The target is ABC-three component system middle component 7, from Streptococcus.

Target sequence: MKLPNKAVSYKKSILPLFPIILEALQNNDYSPRELYIKLYKKIDSITLFTDAVTCLYALKKIDMNENGMLYYVKTN

Starting binder sequence: MSKIQRFFLRLLKLLLNFAFEHKGKVKAAQKKVKKSKKGDKEKMKFLEDFEAFTDELIKELKKRFKKIEAQ

Predicted structure:
Amino acid sequence: MKLPNKAVSYKKSILPLFPIILEALQNNDYSPRELYIKLYKKIDSITLFTDAVTCLYALKKIDMNENGMLYYVKTN
Amino acid sequence: MSKIQRFFLRLLKLLLNFAFEHKGKVKAAQKKVKKSKKGDKEKMKFLEDFEAFTDELIKELKKRFKKIEAQ
């Protein structure tokens, strides 16, 4: 048995959001509200959205500039 | 506070500002739907779902700010 049901559900819910968020940010920079509005039909909850975005930042795939716009980090 | 925590708090703060602005608009829209049109039940349900989302975001943000203050 790998993990409790909650832990497996968390990983599955976050993982589908990664390509969705990355694809959007490869096409345009967005503020957090703009990104949420664009993707909200594909997002199960606001908590999952914020966790996924923060995880992508921790993985150095996205960042936020001084104006509060999220953007895709090309390399590294 | 770590860089990851600062990013997370900044993200939450920006979404909280959106949630408060949106909550006011949702309540105003609910009043208009009740007064103006019979049969706009889909719009009312959508507005109720959005109100629940904004309430949950506010609750989560308050919990996370409290957790950070305890660190």
């Amino acid at each position: 048995m790998k993990l409790p049901n909650k832990a497996v559900s968390y990983k599955k819910s976050i993982l589908p959001l990664f390509p969705i968020i990355l694809e959007a940010l490869q096409n345009n920079d967005y503020s957090p509200r703009e990104l949420y509005i664009k993707l909200y039909k594909k997002i199960d909850s606001i908590t999952l959205f914020t966790d996924a975005v923060t995880c992508l930042y921790a993985l150095k795939k996205i960042d936020m500039n001084e104006n509060g716009m999220l953007y895709y980090v090309k390399t590294n | 506070m770590s860089k990851i925590q600062r990013f997370f708090l900044r993200l939450l703060k920006l979404l909280l500002n959106f949630a408060f602005e949106h909550k006011g608009k949702v309540k105003a829209a609910q009043k208009k739907v009740k007064k103006s049109k019979k049969g706009d039940k889909e719009k009312m349900k959508f507005l109720e779902d959005f109100e629940a989302f904004t309430d949950e975001l506010i609750k989560e943000l308050k919990k996370r700010f409290k957790k950070i203050e305890a660190q």

All structures and outcomes described here come from computation, and none has been measured.

Problem: Phe7, on the binder's first helix, lies against target Val53, Thr54, Tyr57, Met64 and Leu70. How does the mutation p.Phe7Arg compare with the starting design?

Solution: It ranks worse, so the starting design remains the incumbent, the best so far and the base for the next trial. The variant has no reliably predicted placement. In this background, arginine probably cannot make up for removing a ring from a largely nonpolar patch.

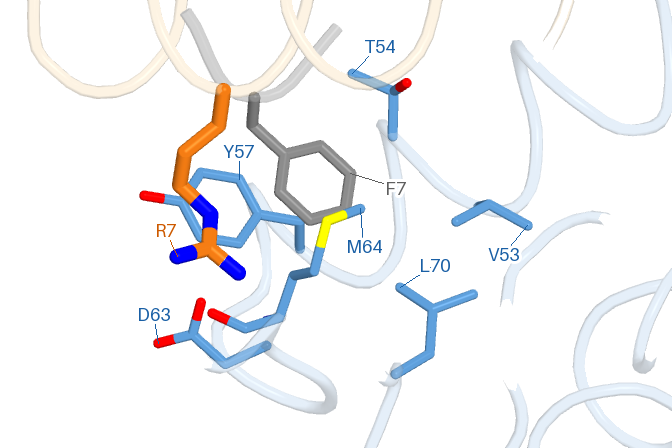
Binder p.Phe7Arg overlaid on the earlier pose, with the old side chain gray, the new one orange, and target Val53, Thr54, Tyr57, Asp63, Met64 and Leu70 blue. In every panel, a dashed line is a polar contact in that particular model; the text follows the consensus of the predictions, so the two can differ.

Problem: Phe46, on the binder's second helix, makes no consistent contact with the target. What does p.Phe46Asp do?

Solution: The design ranks about the same, and the incumbent stays. Aspartate also lacks a lasting partner on the target, which may be why so large a chemical change matters so little.

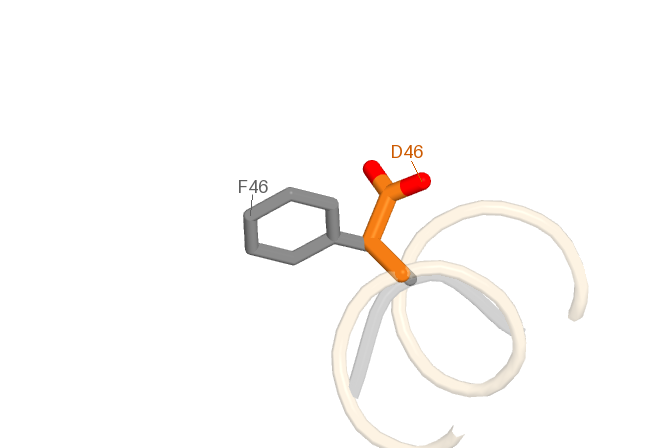
Binder p.Phe46Asp, with the old binder overlaid on the new pose and no target residue near enough to draw.

Problem: Lysine offers a flexible chain with a charged tip. How does p.Phe7Lys fare where the binder's ring covers the patch around target Val53 and Tyr57?

Solution: It ranks worse and is set aside. Its position on the target is uncertain, but the lost aromatic packing is again a plausible cost.

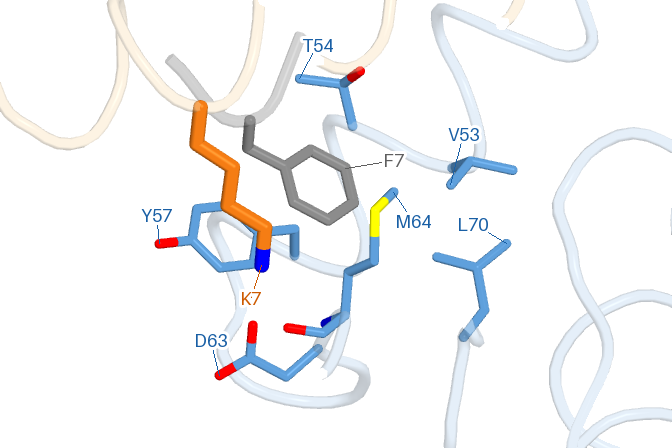
Binder p.Phe7Lys overlaid on the earlier pose, among target Val53, Thr54, Tyr57, Asp63, Met64 and Leu70.

Problem: The mutation p.Phe7Leu keeps the binder hydrophobic at that same patch. What happens?

Solution: This variant also ranks worse, with no dependable arrangement of the complex, and Phe7 stays. Leucine is smaller and is not flat, so hydrophobicity alone seems insufficient to replace the ring in the starting design.

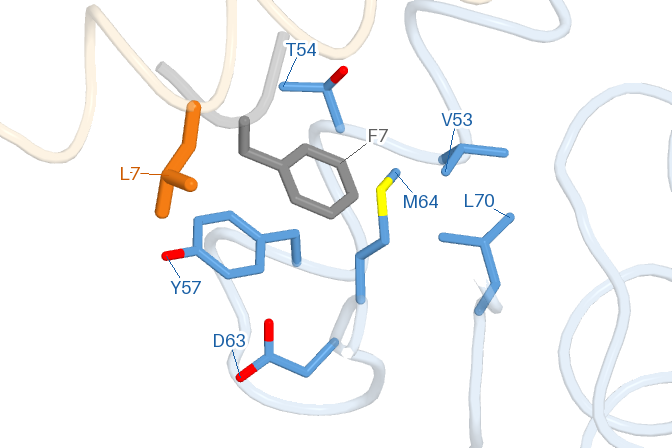
Binder p.Phe7Leu overlaid on the earlier pose, among target Val53, Thr54, Tyr57, Asp63, Met64 and Leu70.

Problem: Binder Phe53, on the second helix, only grazes target Tyr36. What follows from p.Phe53Glu?

Solution: The design ranks better and becomes the incumbent. Glu53 rests against target Tyr40 and forms a hydrogen bond with it. The likely benefit is that an underused ring gives way to a carboxylate, a good partner for a tyrosine hydroxyl.

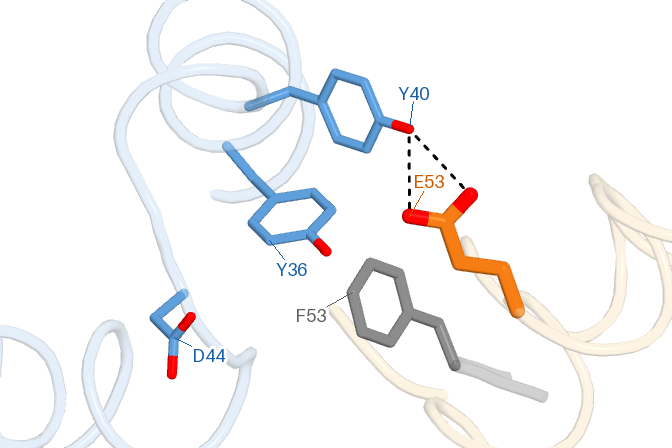
Binder p.Phe53Glu beside target Tyr36, Tyr40 and Asp44.

Problem: Binder Arg10, on the first helix, leans on target Met64 and hydrogen-bonds to the backbone of target Asn65 and Glu66. How does p.Arg10Ala compare?

Solution: It ranks worse, and Arg10 is retained. No trustworthy pose emerges. A methyl side chain cannot donate hydrogen bonds, and the binder may depend on that hold on the target's backbone at this stage.

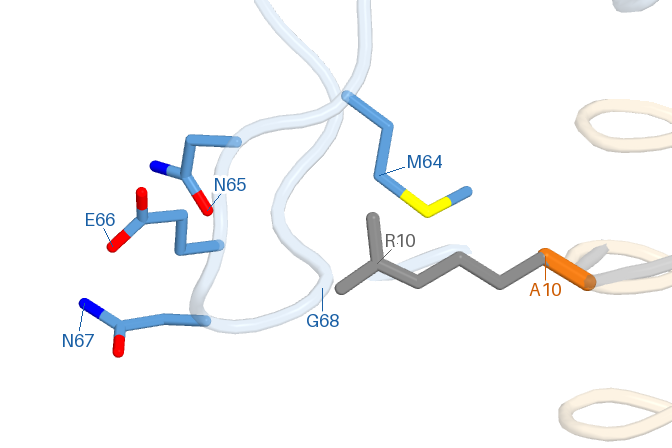
Binder p.Arg10Ala with target Met64, Asn65, Glu66, Asn67 and Gly68.

Problem: Binder Leu57 sits within the second helix and touches target Tyr36 and Ile46. What is the effect of p.Leu57Pro?

Solution: The variant ranks far worse and is dropped. It cannot be placed on the target with confidence. Proline lacks the backbone amide hydrogen that a helix uses, so it probably distorts the helix as well as removing leucine's packing.

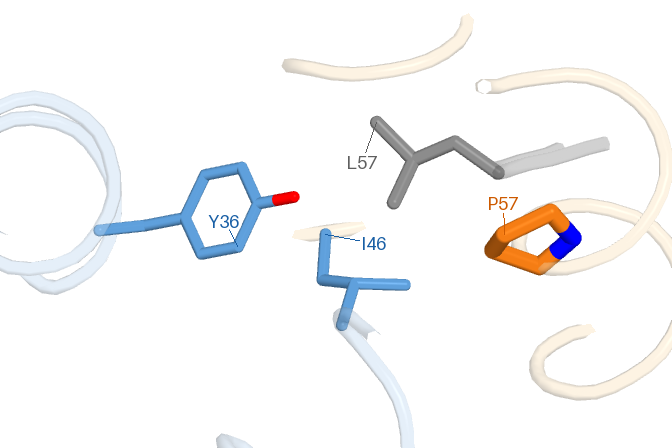
Binder p.Leu57Pro next to target Tyr36 and Ile46.

Problem: Binder Phe50, also on the second helix, has no persistent target contact. Where does p.Phe50Glu rank?

Solution: It ranks better, so Glu50 joins Glu53 in the incumbent. The new glutamate has no steady contact either, leaving the gain unexplained by direct interactions. One possibility is that an acidic residue suits this lysine-rich helix.

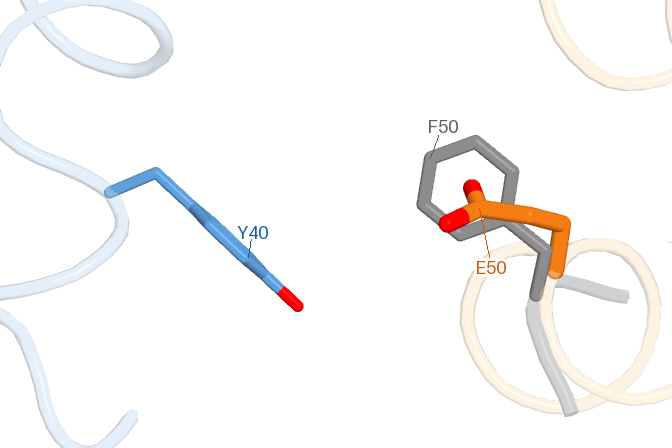
Binder p.Phe50Glu with target Tyr40.

Problem: Near the binder's C terminus, Ile68 does not consistently reach the target. What comes of shortening it by one carbon with p.Ile68Val?

Solution: The result ranks better, and Val68 is carried forward with both glutamates. Valine likewise makes no regular contact with the target, so the contacts offer no reason for the improvement.

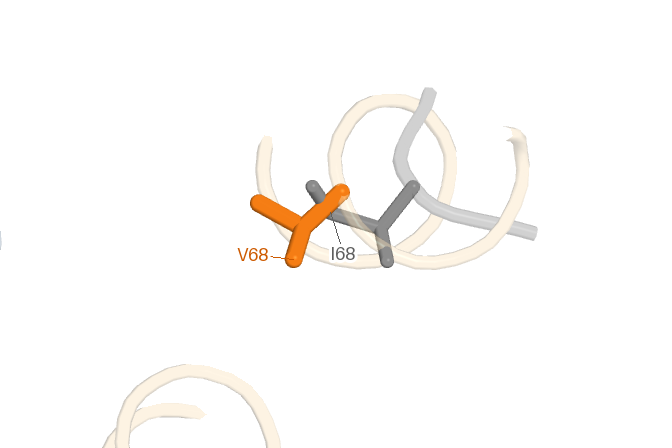
Binder p.Ile68Val, with no target residue close enough to show.

Problem: Binder Phe18, on the first helix, presses against target Arg33 and Ile37. How does the design respond to p.Phe18Ile?

Solution: It ranks far worse, and the incumbent keeps Phe18. The prediction settles on no clear binding geometry. Isoleucine is shorter and branches near the backbone, so it probably cannot supply the reach and broad face of the ring.

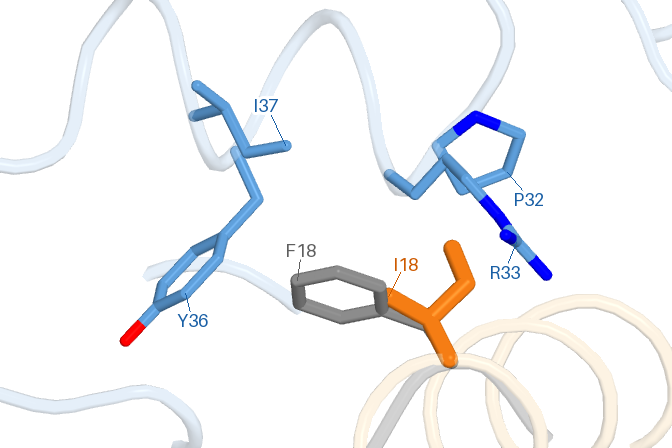
Binder p.Phe18Ile overlaid on the earlier pose, near target Pro32, Arg33, Tyr36 and Ile37.

Problem: Binder Arg10 still meets target Met64 and the backbone of Asn65 and Glu66. What if it becomes aromatic, through p.Arg10Tyr?

Solution: This trial ranks far worse and leaves the incumbent in place. Tyr10 touches target Met64 but makes neither backbone hydrogen bond. Binder Ile4, Phe7 and Leu11 lose contact with target Tyr57, Asp63 and Met64, respectively. Binder Leu15 gains target Ile46, while binder Lys25 approaches the similarly charged target Arg33. The cost may come from this wider disturbance as well as from the missing bonds.

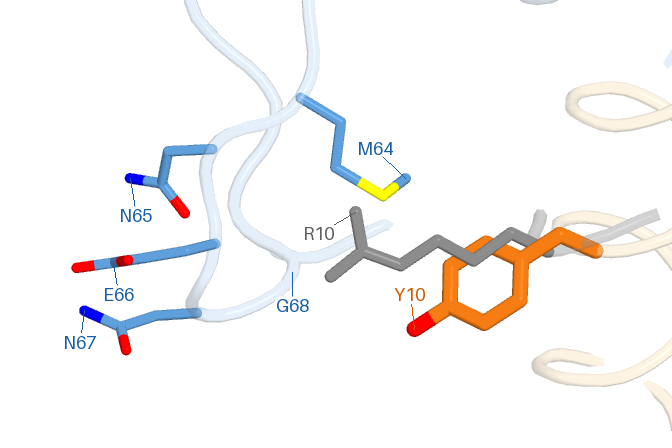
Binder p.Arg10Tyr alongside target Met64, Asn65, Glu66, Asn67 and Gly68.

Problem: Binder Leu12, on the first helix, contacts target Thr50. What does p.Leu12Met bring?

Solution: The variant ranks worse and is not kept. Met12 still touches target Thr50, but binder Phe8 no longer does, and binder Leu15 picks up target Ile46. Perhaps the more flexible methionine supports the neighbouring packing less well.

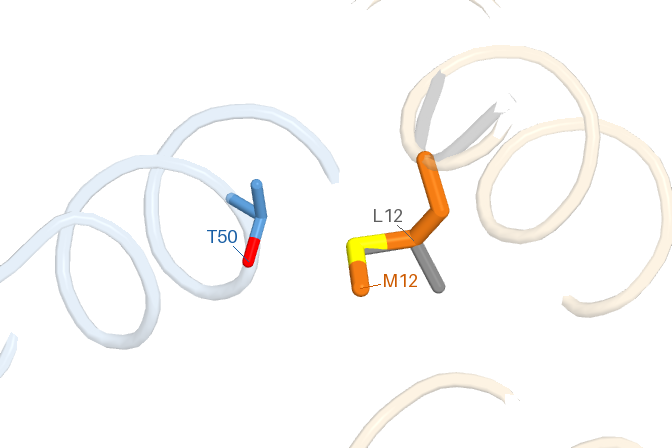
Binder p.Leu12Met beside target Thr50.

Problem: On the second helix, binder Leu61 rests on target Ile46. How does p.Leu61Ala fare?

Solution: It ranks far worse, so Leu61 stays. Ala61 has no stable target contact, and binder Leu12 loses target Thr50, although binder Leu15 now reaches target Ile46. Trimming the leucine probably leaves a gap in the hydrophobic packing, possibly between the binder's own helices too.

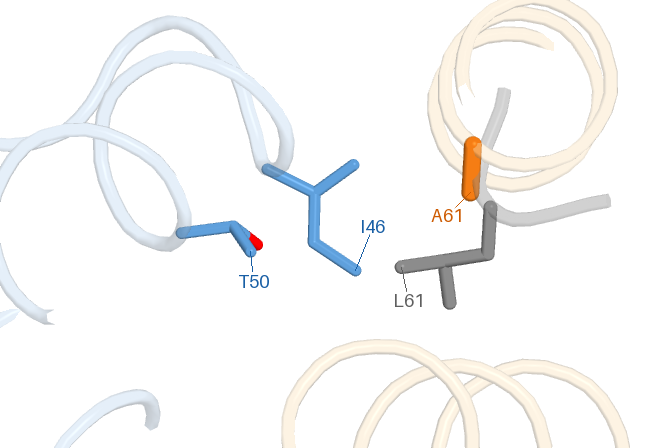
Binder p.Leu61Ala with target Ile46 and Thr50.

Problem: Binder Arg64, on the second helix, forms a salt bridge with target Asp51. What is the outcome of p.Arg64Tyr?

Solution: The design ranks far worse, and the incumbent stands. Tyr64 lies against target Thr47, Thr50 and Asp51 and hydrogen-bonds to that aspartate, while binder Leu15 gains target Ile46. These added contacts apparently cannot replace the pairing of opposite charges.

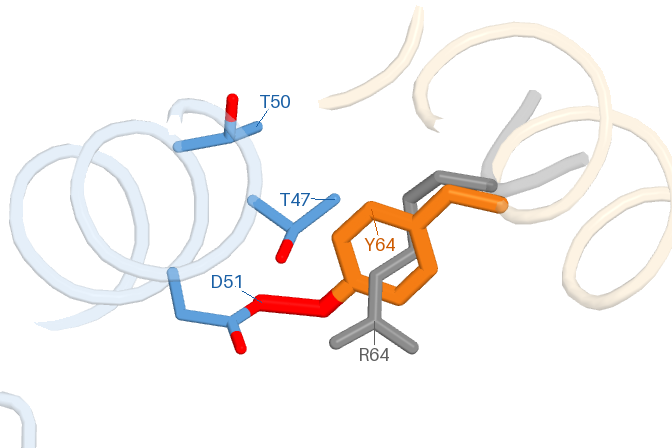
Binder p.Arg64Tyr near target Thr47, Thr50 and Asp51.

Problem: In the incumbent, binder Phe7 touches target Val53, Thr54, Tyr57, Asp63, Met64 and Leu70. How does p.Phe7Arg rank on this background?

Solution: It ranks far better and becomes the incumbent. Arg7 forms a salt bridge with target Asp63, lies along target Met64 and hydrogen-bonds to that methionine's backbone. The binder also shifts: its Phe8 and Leu11 gain target Tyr57, and its Leu14 gains target Gly68. Meanwhile binder Ile4 leaves target Tyr57 and Ala58, and binder Phe8 leaves target Thr50.

The same mutation ranks worse on the starting design, and the backgrounds differ only by p.Phe50Glu + p.Phe53Glu + p.Ile68Val. Those changes may permit a pose in which arginine finds polar partners while its neighbours cover target Tyr57. No trial isolates which of them matters for this.

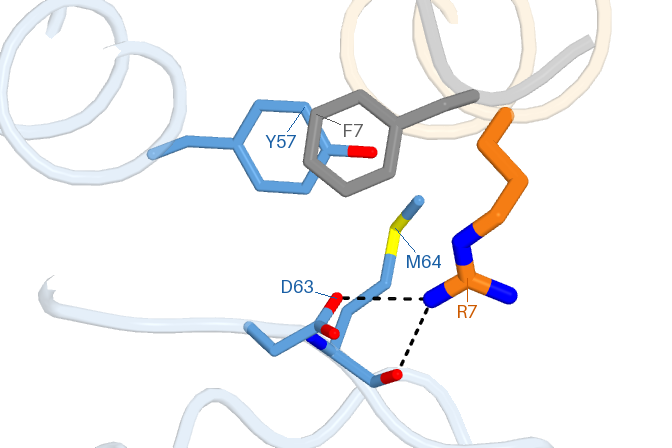
Binder p.Phe7Arg, with the old binder overlaid on the new pose beside target Tyr57, Asp63 and Met64.

Problem: Binder Ile58, on the second helix, has no regular partner on the target. What does p.Ile58Arg change?

Solution: The ranking is essentially unchanged, and Ile58 is kept. Arginine finds no lasting partner either, which suggests that this position has little role in recognition.

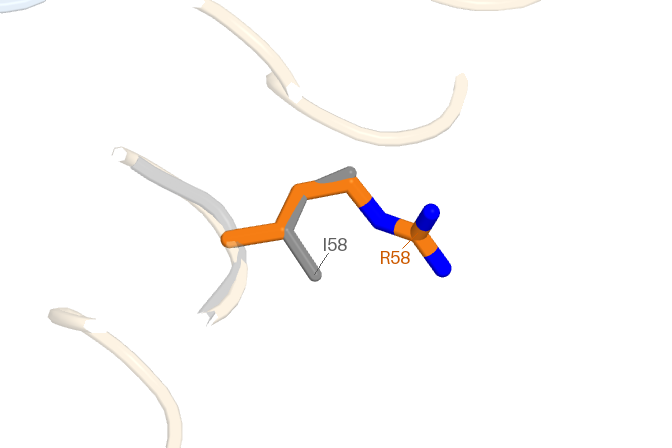
Binder p.Ile58Arg, with no target residue within drawing distance.

Problem: Binder His22, on the first helix, sits against target Tyr36 and Ile46. How does p.His22Tyr compare?

Solution: Tyrosine ranks worse, so histidine remains. Tyr22 touches the same target residues, but binder Lys25 loses its packing against target Arg33. The larger ring may nudge this end of the helix without adding a useful interaction.

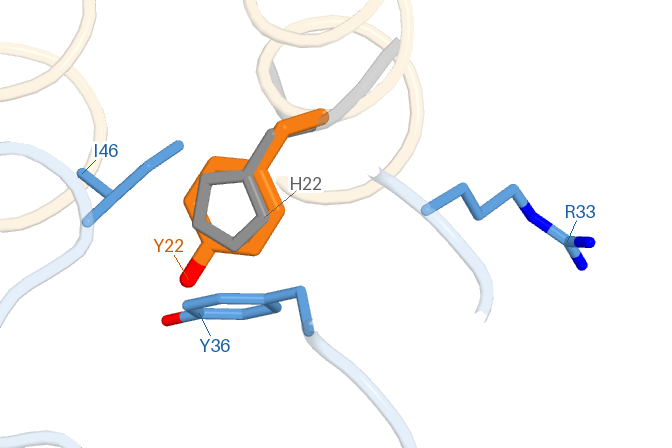
Binder p.His22Tyr among target Arg33, Tyr36 and Ile46.

Problem: Binder Arg10 continues to touch target Met64 and bond to the backbone of Asn65 and Glu66. What does p.Arg10Ala do to the present incumbent?

Solution: The two rank about level, and the incumbent keeps Arg10. Ala10 retains the contact with target Met64 but lacks the hydrogen bonds. Their loss seems tolerable now, perhaps because binder Arg7 secures the same stretch of the target.

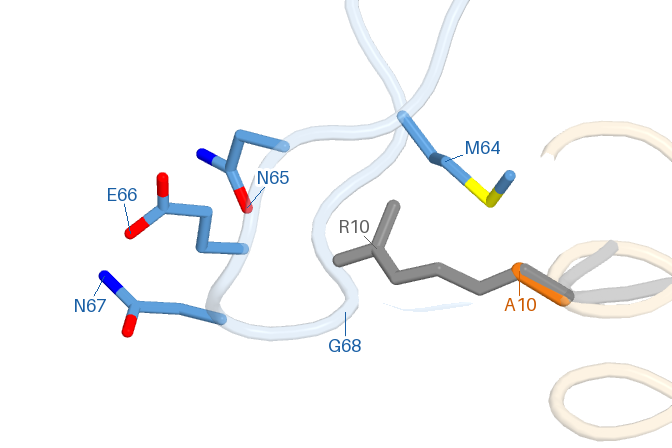
Binder p.Arg10Ala beside target Met64, Asn65, Glu66, Asn67 and Gly68.

The best design overall carries p.Phe7Arg + p.Phe50Glu + p.Phe53Glu + p.Ile68Val. It ranks far better than the start, and its interface is predicted with confidence.

Final binder sequence: MSKIQRRFLRLLKLLLNFAFEHKGKVKAAQKKVKKSKKGDKEKMKFLEDEEAETDELIKELKKRFKKVEAQ

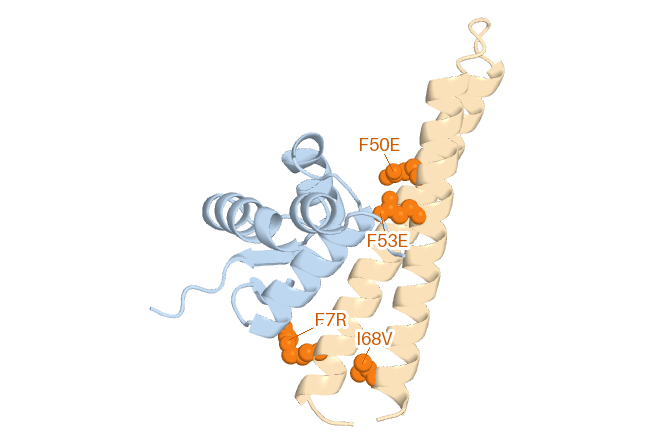
The whole final complex, with the target pale blue, the binder pale orange and the side chains that differ from the start as orange spheres.

What, then, does this target want from a binder? The predictions favor a hydrophobic face bordered by well-placed polar groups. On the first helix, binder Phe8, Leu11, Leu14 and Leu15 together cover target Pro32, Thr54, Tyr57 and Met64. An aromatic ring is favored at binder position 18, where phenylalanine ends up against target Pro32, Arg33, Tyr36, Ile46, Phe49 and Thr50. On the second helix, binder Leu57 covers target Ile46, Thr47 and Thr50. Leucine is also preferred at binder positions 12 and 61, though both trials precede the shift in pose and neither residue is among the final contacts.

Around that face, the predictions favor arginine at binder position 64, paired with target Asp51, and at position 7, paired with target Asp63, the latter only in the background carrying the other retained mutations. Binder position 53 suits glutamate, which in the final pose hydrogen-bonds to target Ser45 and Thr47 instead of Tyr40. Binder Glu50 and Val68 are favored without steady target contacts, and Arg10 appears to matter less in the final background.

The predictions argue against proline at binder position 57, isoleucine at 18, alanine at 61, methionine at 12, and tyrosine at 10, 22 or 64. They also caution against treating extra contacts as a gain in themselves, or assuming that a mutation ranks the same way in every background.